The target is a phage tail protein from Noviherbaspirillum.

Target sequence: MAFKLAVANTVIVPVKFTVNNAGKEEQHNFSLDCARLMQNEITAKTKQGDGLISDFMKGVTRNWSDQRLVIDDENNPVPFSAEAFDVMLSLPGLPAVAFNSYLKECGAKEKN

Starting binder: SRLRSIIERLEELVLRLVEEGASEDVIEKEVSKIVAEHPSELDVDEVAQALEERMQKASKERRKILLRVARFVALWFIRN

Modelled complex:
Amino acid sequence: MAFKLAVANTVIVPVKFTVNNAGKEEQHNFSLDCARLMQNEITAKTKQGDGLISDFMKGVTRNWSDQRLVIDDENNPVPFSAEAFDVMLSLPGLPAVAFNSYLKECGAKEKN
Amino acid sequence: SRLRSIIERLEELVLRLVEEGASEDVIEKEVSKIVAEHPSELDVDEVAQALEERMQKASKERRKILLRVARFVALWFIRN
Repeated sequence: MAFKLAVANTVIVPVKFTVNNAGKEEQHNFSLDCARLMQNEITAKTKQGDGLISDFMKGVTRNWSDQRLVIDDENNPVPFSAEAFDVMLSLPGLPAVAFNSYLKECGAKEKN
Repeated sequence: SRLRSIIERLEELVLRLVEEGASEDVIEKEVSKIVAEHPSELDVDEVAQALEERMQKASKERRKILLRVARFVALWFIRN
């Protein structure tokens, strides 16, 4: 008899991130659409690649929504791509915030 | 700084445990002991950002240790 988990294969990862843009603090609220990894898969993933938090996030992220950090020459947000996500991940601290949010959303949360 | 000192202690602990062949459960338990000693001194995003900065300067093998530290610290805060 085979078993399966009653959870989706994806997880929506909210990211709140503040940048200092030319002396102005701008808060960005967006989400990443990520692959849901099980505990053993997360463990295996953290042993692979170049060992950076950004490498892990690149490995699990499939899409984004509501982001305005990565824009084109006309200041319009660009659609998700691996190359565009590399630009987003180059912001110091963003990979860390995204990583912590991902782990929180993948795990069981205690509710009231 | 106190944060840097705690991160260095966590890195050395995880490195030693990995070299000894400890299970992930053992490593998580030992990391949890150190984090629990400093509950008011640690913020999960600050720890991860400091680890990210340290990873940029580290060898690929050390980065894997630091990534495990970041994960286990995050797990402690999720549960506590």

All structures and binding effects described here are computed predictions, not experimental measurements.

The first mutant has aspartate in place of Glu24, which sits in the binder's second helix and rests against target Thr43 and Lys47. It comes out ahead in the prediction and becomes the working design. Asp24 only grazes Thr43, while binder Arg71 trades its packing on that threonine for contact with target Phe99 and a hydrogen bond to Gln39. The shorter acid may give the arginine room to settle.

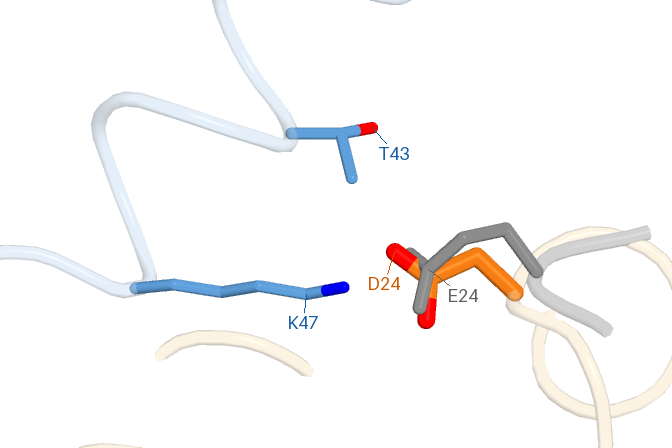
Aspartate in place of Glu24 beside target Thr43 and Lys47, with the old side chain gray, the new one orange and target residues blue. Only one of the repeated predictions is pictured each time, with dashes for its possible hydrogen bonds; some don't hold up in repeat predictions, and the text doesn't count them.

Isoleucine in place of Arg63 is paired with threonine in place of Arg79, both in the binder's fourth helix. Arg63 hydrogen-bonds to the backbone of target Asp50 and lies along Gly51 and Leu52; Arg79 brushes target Glu110 and Lys111. Predicted binding is far weaker, and no reliable pose emerges. Losing the hydrogen bond may contribute, but the replacements cannot be judged separately.

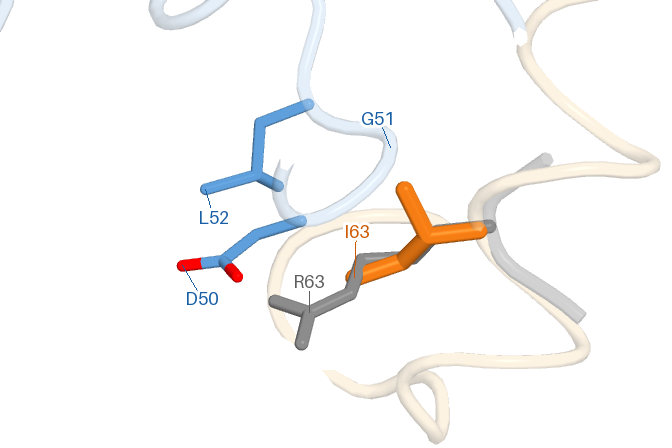
Isoleucine in place of Arg63, superimposed on the earlier pose by target Asp50, Gly51 and Leu52.

In the third helix, alanine in place of Val44 accompanies glutamate in place of Ala48. The valine's backbone hydrogen-bonds to target Asn100, and Ala48 meets target Ala96. This mutant falls far behind in the prediction, with no dependable placement on the target. A larger, charged side chain probably fits poorly where two alanines met, though the loss of valine may also matter.

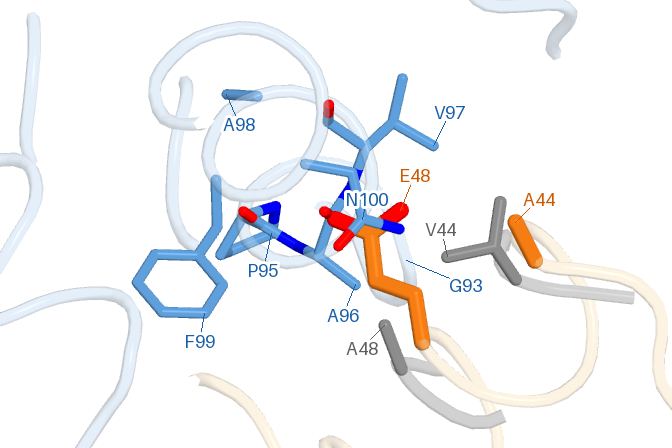
Alanine in place of Val44 and glutamate in place of Ala48, overlaid on the earlier pose near target Ala96 and Asn100.

The next mutant carries alanine in place of Glu52 and methionine in place of Arg63. Glu52, in the third helix, hydrogen-bonds to the target backbone at Gly93 and Ala96 and touches Pro95; Arg63 holds the target's Asp50 loop. Predicted affinity is about unchanged, and the working design stays. The binder shifts, bringing Ala52 against target Gly93, Met63 against target Pro92, and its Asp45 into a salt bridge with target Lys104. These new contacts may offset the lost ones.

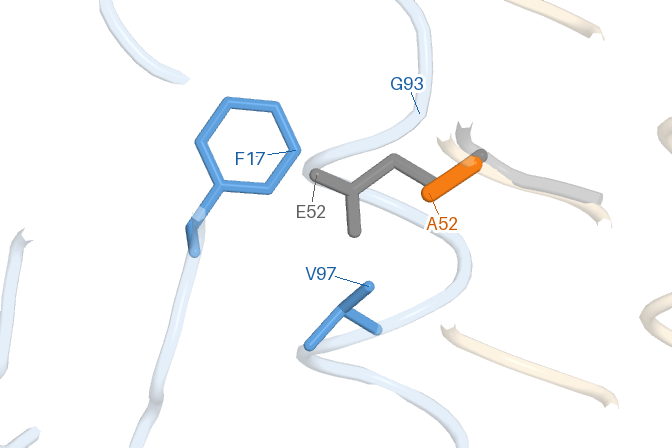
Alanine in place of Glu52 near target Phe17, Gly93 and Val97, with the old binder overlaid on the new pose.

Arginine in place of Lys60, a fourth-helix residue salt-bridged to target Asp50, comes with isoleucine in place of Arg63, which holds the same loop. The modelled interaction gets much weaker, and the pose is uncertain. Isoleucine 63 has now fared badly with different partners, which suggests that its branched side chain suits this site poorly.

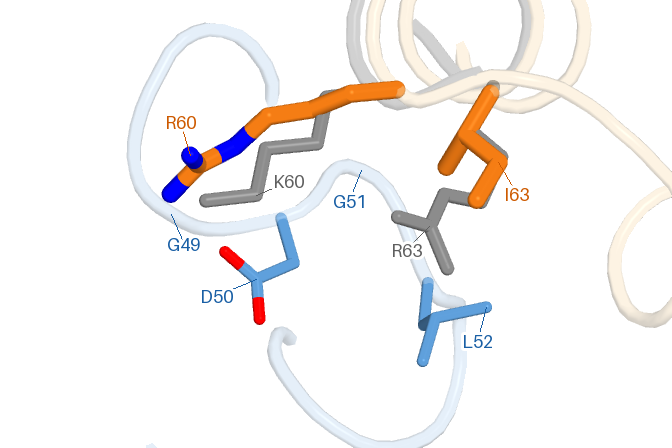
Arginine in place of Lys60 and isoleucine in place of Arg63, set on the earlier pose beside target Gly49 through Leu52.

Glutamate in place of Leu51 alters a third-helix position with no lasting target contact. It is expected to reduce affinity greatly, and no convincing complex forms. Interface contacts do not explain this; the leucine may support the binder's own core, where a charge would be costly.

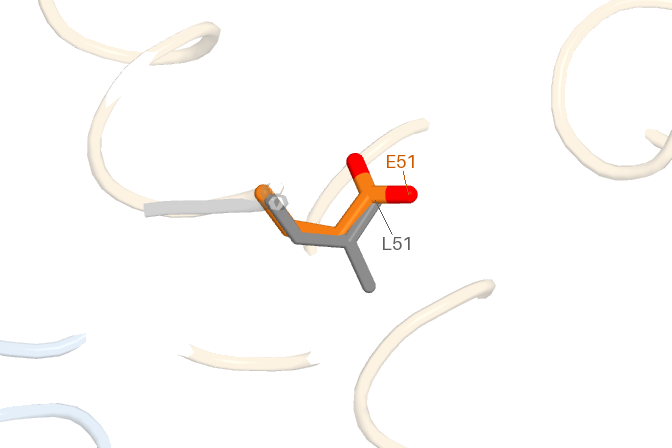
Glutamate in place of Leu51, with no target residue near enough to show.

Tyrosine in place of Ala70 puts an aromatic ring where the fourth helix just reaches target Phe99. The prediction leaves this mutant far behind, without a well-defined pose. There is probably too little room for the ring between the two proteins.

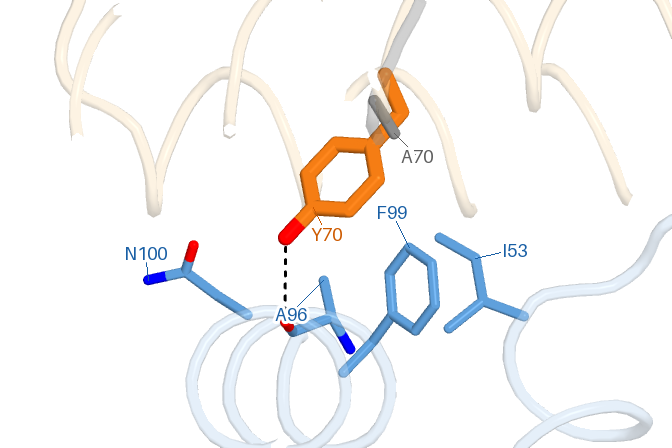
Tyrosine in place of Ala70 among target Ile53, Ala96, Phe99 and Asn100.

Near the binder's C-terminus, leucine in place of Ile78 joins isoleucine in place of Arg79. Ile78 leans on target Leu103 and Lys104, whereas Arg79 only skims the end of the target chain. The mutant is predicted to bind far more weakly and cannot be placed reliably. Altered shape at 78 or lost charge at 79 could be responsible.

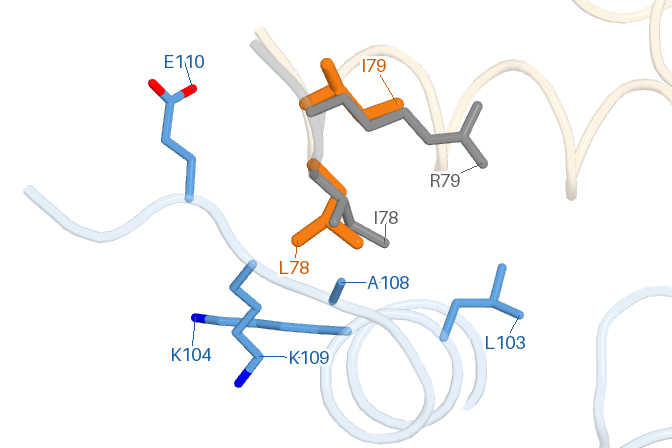
Leucine in place of Ile78 and isoleucine in place of Arg79, near target Leu103, Lys104 and Glu110.

Histidine in place of Glu52 and methionine in place of Ile78 change the partners of the target's Gly93 region and its Leu103 and Lys104, respectively. The pair is expected to reduce affinity sharply. The binder adopts a different pose, with His52 against target Phe17, Gly93 and Val97, and Met78 against target Gln39, Ile42 and Leu103. These contacts apparently do not make up for the former arrangement.

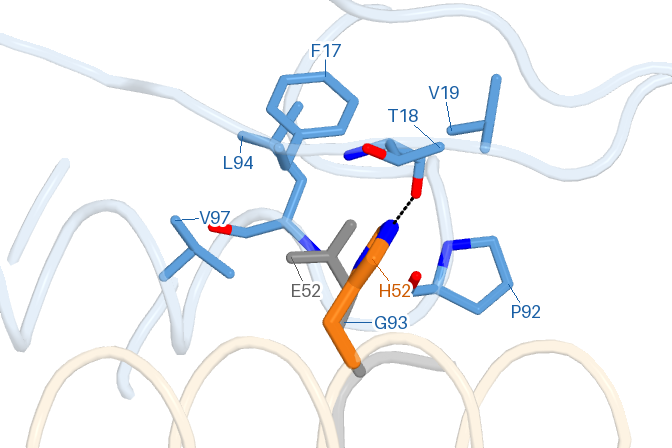
Histidine in place of Glu52 near target Phe17, Thr18, Pro92 and Gly93, with the old binder superimposed on the new pose.

Tyrosine in place of Phe72 adds a hydroxyl to a fourth-helix residue that makes no persistent target contact. The modelled interaction gets weaker. Tyr72 also stays off the target, but binder Glu52 loses its hydrogen bond to target Ala96, and binder Arg71 its hydrogen bonding to target Gln39. The effect seems indirect, perhaps passing through the packing of the binder's helices.

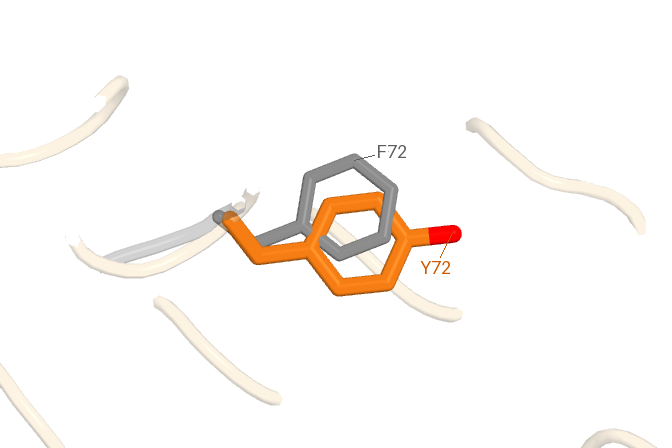
Tyrosine in place of Phe72, with no target residue close enough to appear.

Another mutant combines glycine in place of Asp24, which lightly touches target Thr43, with arginine in place of Lys60, the partner of target Asp50. It comes out far behind in the prediction, its pose unresolved. Glycine may loosen the second helix, although arginine 60 was also part of an earlier large loss.

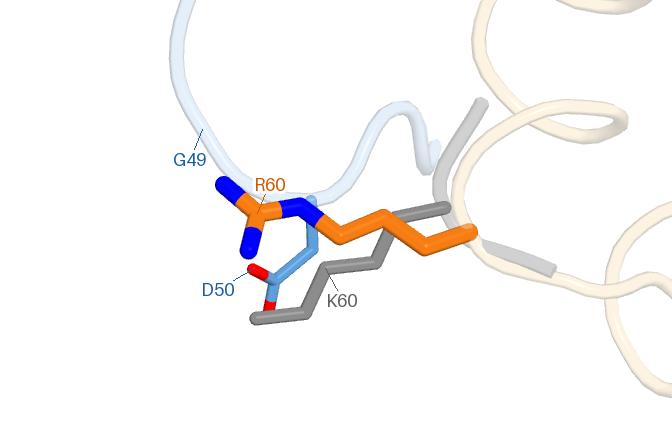
Arginine in place of Lys60, overlaid on the earlier pose beside target Gly49 and Asp50.

Glutamate in place of Asp45 is tried with methionine in place of Lys64. Asp45, in the third helix, hydrogen-bonds to target Asn100, and Lys64, in the fourth, to the backbone of target Lys47. Weaker binding is predicted. Glu45 finds no stable partner, Met64 rests on Lys47 without a hydrogen bond, and binder Val44, Ala48 and Met55 lose contacts. Either the longer acid or the missing amine could loosen the fit.

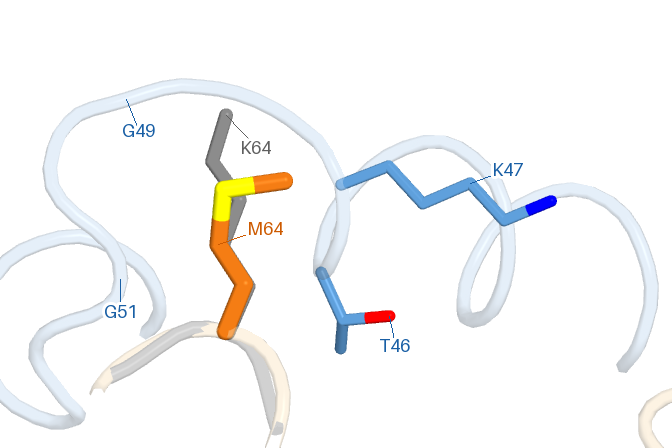
Methionine in place of Lys64 beside target Thr46, Lys47, Gly49 and Gly51.

Asparagine in place of Ala74 enlarges a fourth-helix residue in faint contact with target Asn100 and Leu103. The modelled interaction becomes much weaker. Asn74 hydrogen-bonds to Asn100, but binder Val44 and Asp45 lose their bonds to it, and binder Ala48 leaves target Ala96. The new bond appears to come at the expense of a better network.

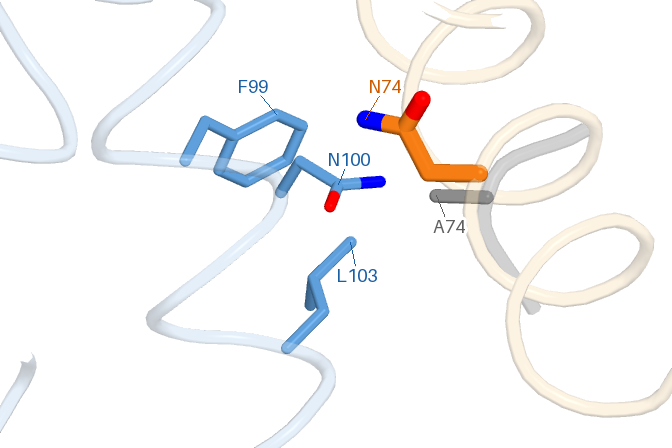
Asparagine in place of Ala74 beside target Phe99, Asn100 and Leu103.

Glutamate in place of Arg54 accompanies leucine in place of Arg71. Arg54, in the third helix, has no regular target partner; Arg71, in the fourth, hydrogen-bonds to target Gln39 and Thr43 and touches Ile42 and Phe99. This mutant is predicted to bind more tightly, and both replacements enter the working design. Leu71 nestles among target Ile42, Thr43, Thr46 and Leu103, while Glu54 remains off the interface. Binder Asp24 gains packing on Thr43 and a salt bridge to target Lys47, and binder Glu28 hydrogen-bonds to Gln39. Leucine plausibly suits this largely nonpolar patch better than a charged group, but its share of the gain is not isolated.

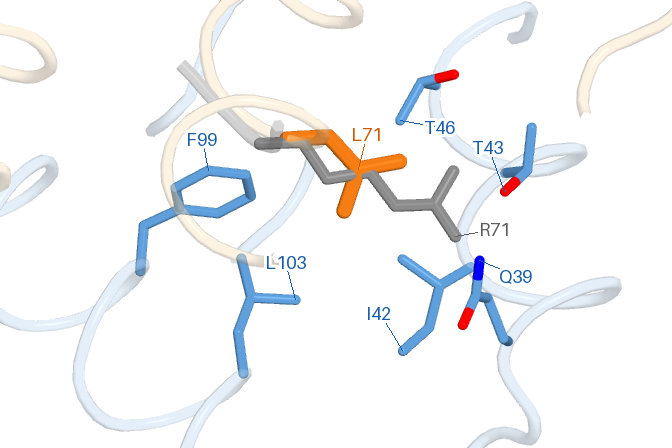
Leucine in place of Arg71 among target Ile42, Thr43, Thr46 and Leu103.

Leucine in place of Glu52 is combined with lysine in place of Arg79. Glu52 still bonds to the target backbone at Gly93 and Ala96, and Arg79 now to target Gln39. A large reduction in affinity is expected. Lys79 keeps its bond, whereas the new leucine only packs against target Ile53, Gly93 and Pro95, and binder Met55 and Lys64 lose contacts. In this pose, nonpolar packing seems a poor substitute for the glutamate's hydrogen bonds, though the lysine may contribute.

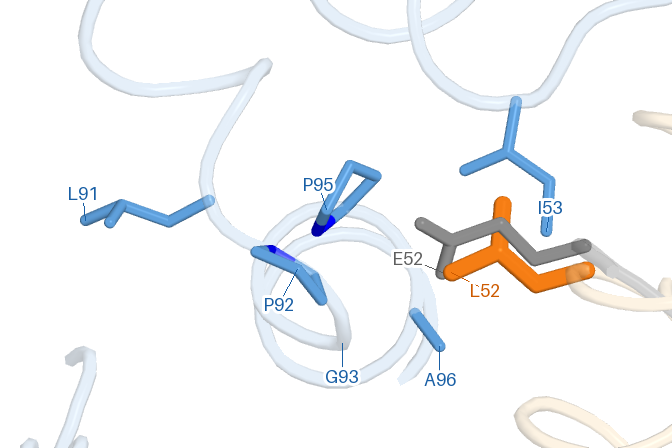
Leucine in place of Glu52 near target Ile53, Gly93, Pro95 and Ala96.

Glutamate in place of Ala48, the neighbor of target Ala96, is now tried alone. The mutant comes out behind in the prediction. Glu48 lies against target Asn100, which loses its hydrogen bonds to binder Val44 and Asp45. As at binder position 74, a larger side chain seems to disrupt the network around this asparagine.

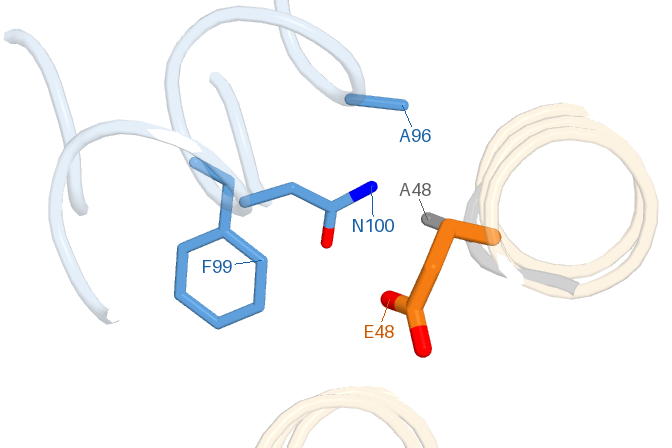
Glutamate in place of Ala48 beside target Ala96, Phe99 and Asn100.

Alanine in place of Glu52 and serine in place of Lys60 shorten the side chains that reach the target's Gly93 region and Asp50, respectively. The modelled interaction gets far weaker. Ala52 touches Gly93 without hydrogen bonding, and Ser60 has no lasting contact. Since alanine 52 was tolerated alongside methionine 63 in an earlier working design, its cost may depend on context, or the serine may account for much of the loss.

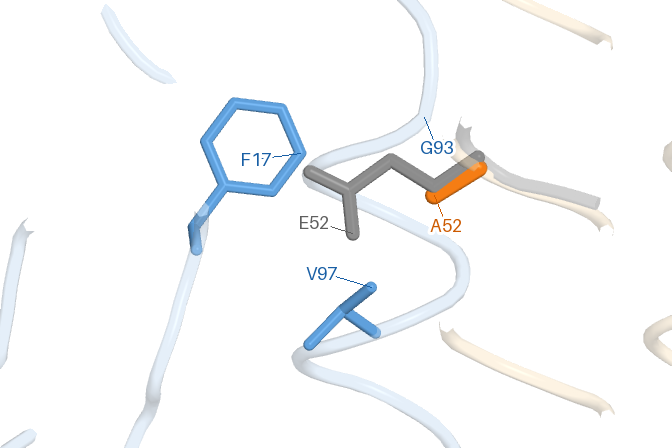
Alanine in place of Glu52 by target Phe17, Gly93 and Val97, with the old binder placed on the new pose.

The best design overall carries aspartate in place of Glu24, glutamate in place of Arg54 and leucine in place of Arg71. It is predicted to bind far more tightly than the starting binder, through a confidently modelled interface.

Final binder: SRLRSIIERLEELVLRLVEEGASDDVIEKEVSKIVAEHPSELDVDEVAQALEEEMQKASKERRKILLRVALFVALWFIRN

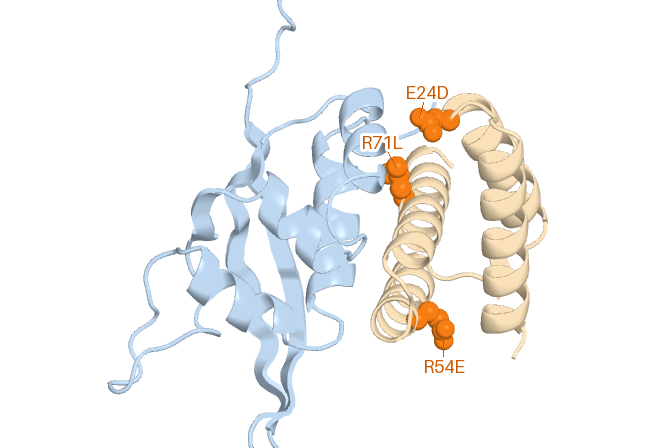
The whole final complex, with the target pale blue, the binder pale orange and side chains that differ from the start as orange spheres.

The predictions favor a binder that presents its third and fourth helices with a nonpolar center and polar edges. Binder Leu67, Leu71 and Ile78 cover target Ile42, Thr46, Phe99 and Leu103, while Met55 meets target Leu52 and Ile53. Small side chains are favored at binder positions 48, 70 and 74, apparently leaving room for target Asn100 to bond with binder Asp45 and the Val44 backbone.

At the edges, the models favor acidic binder residues: Asp24 for target Lys47, Glu28 for target Gln39, and Glu52 for the target backbone at Gly93 and Ala96. Long basic side chains at binder positions 60, 63 and 64 engage the target from Lys47 to Leu52, although the evidence for these and for Glu52 comes from paired replacements. The predictions disfavor crowding the three alanines, competing for target Asn100, and adding polarity at binder Leu51 or Phe72, which appear to matter without holding the target directly.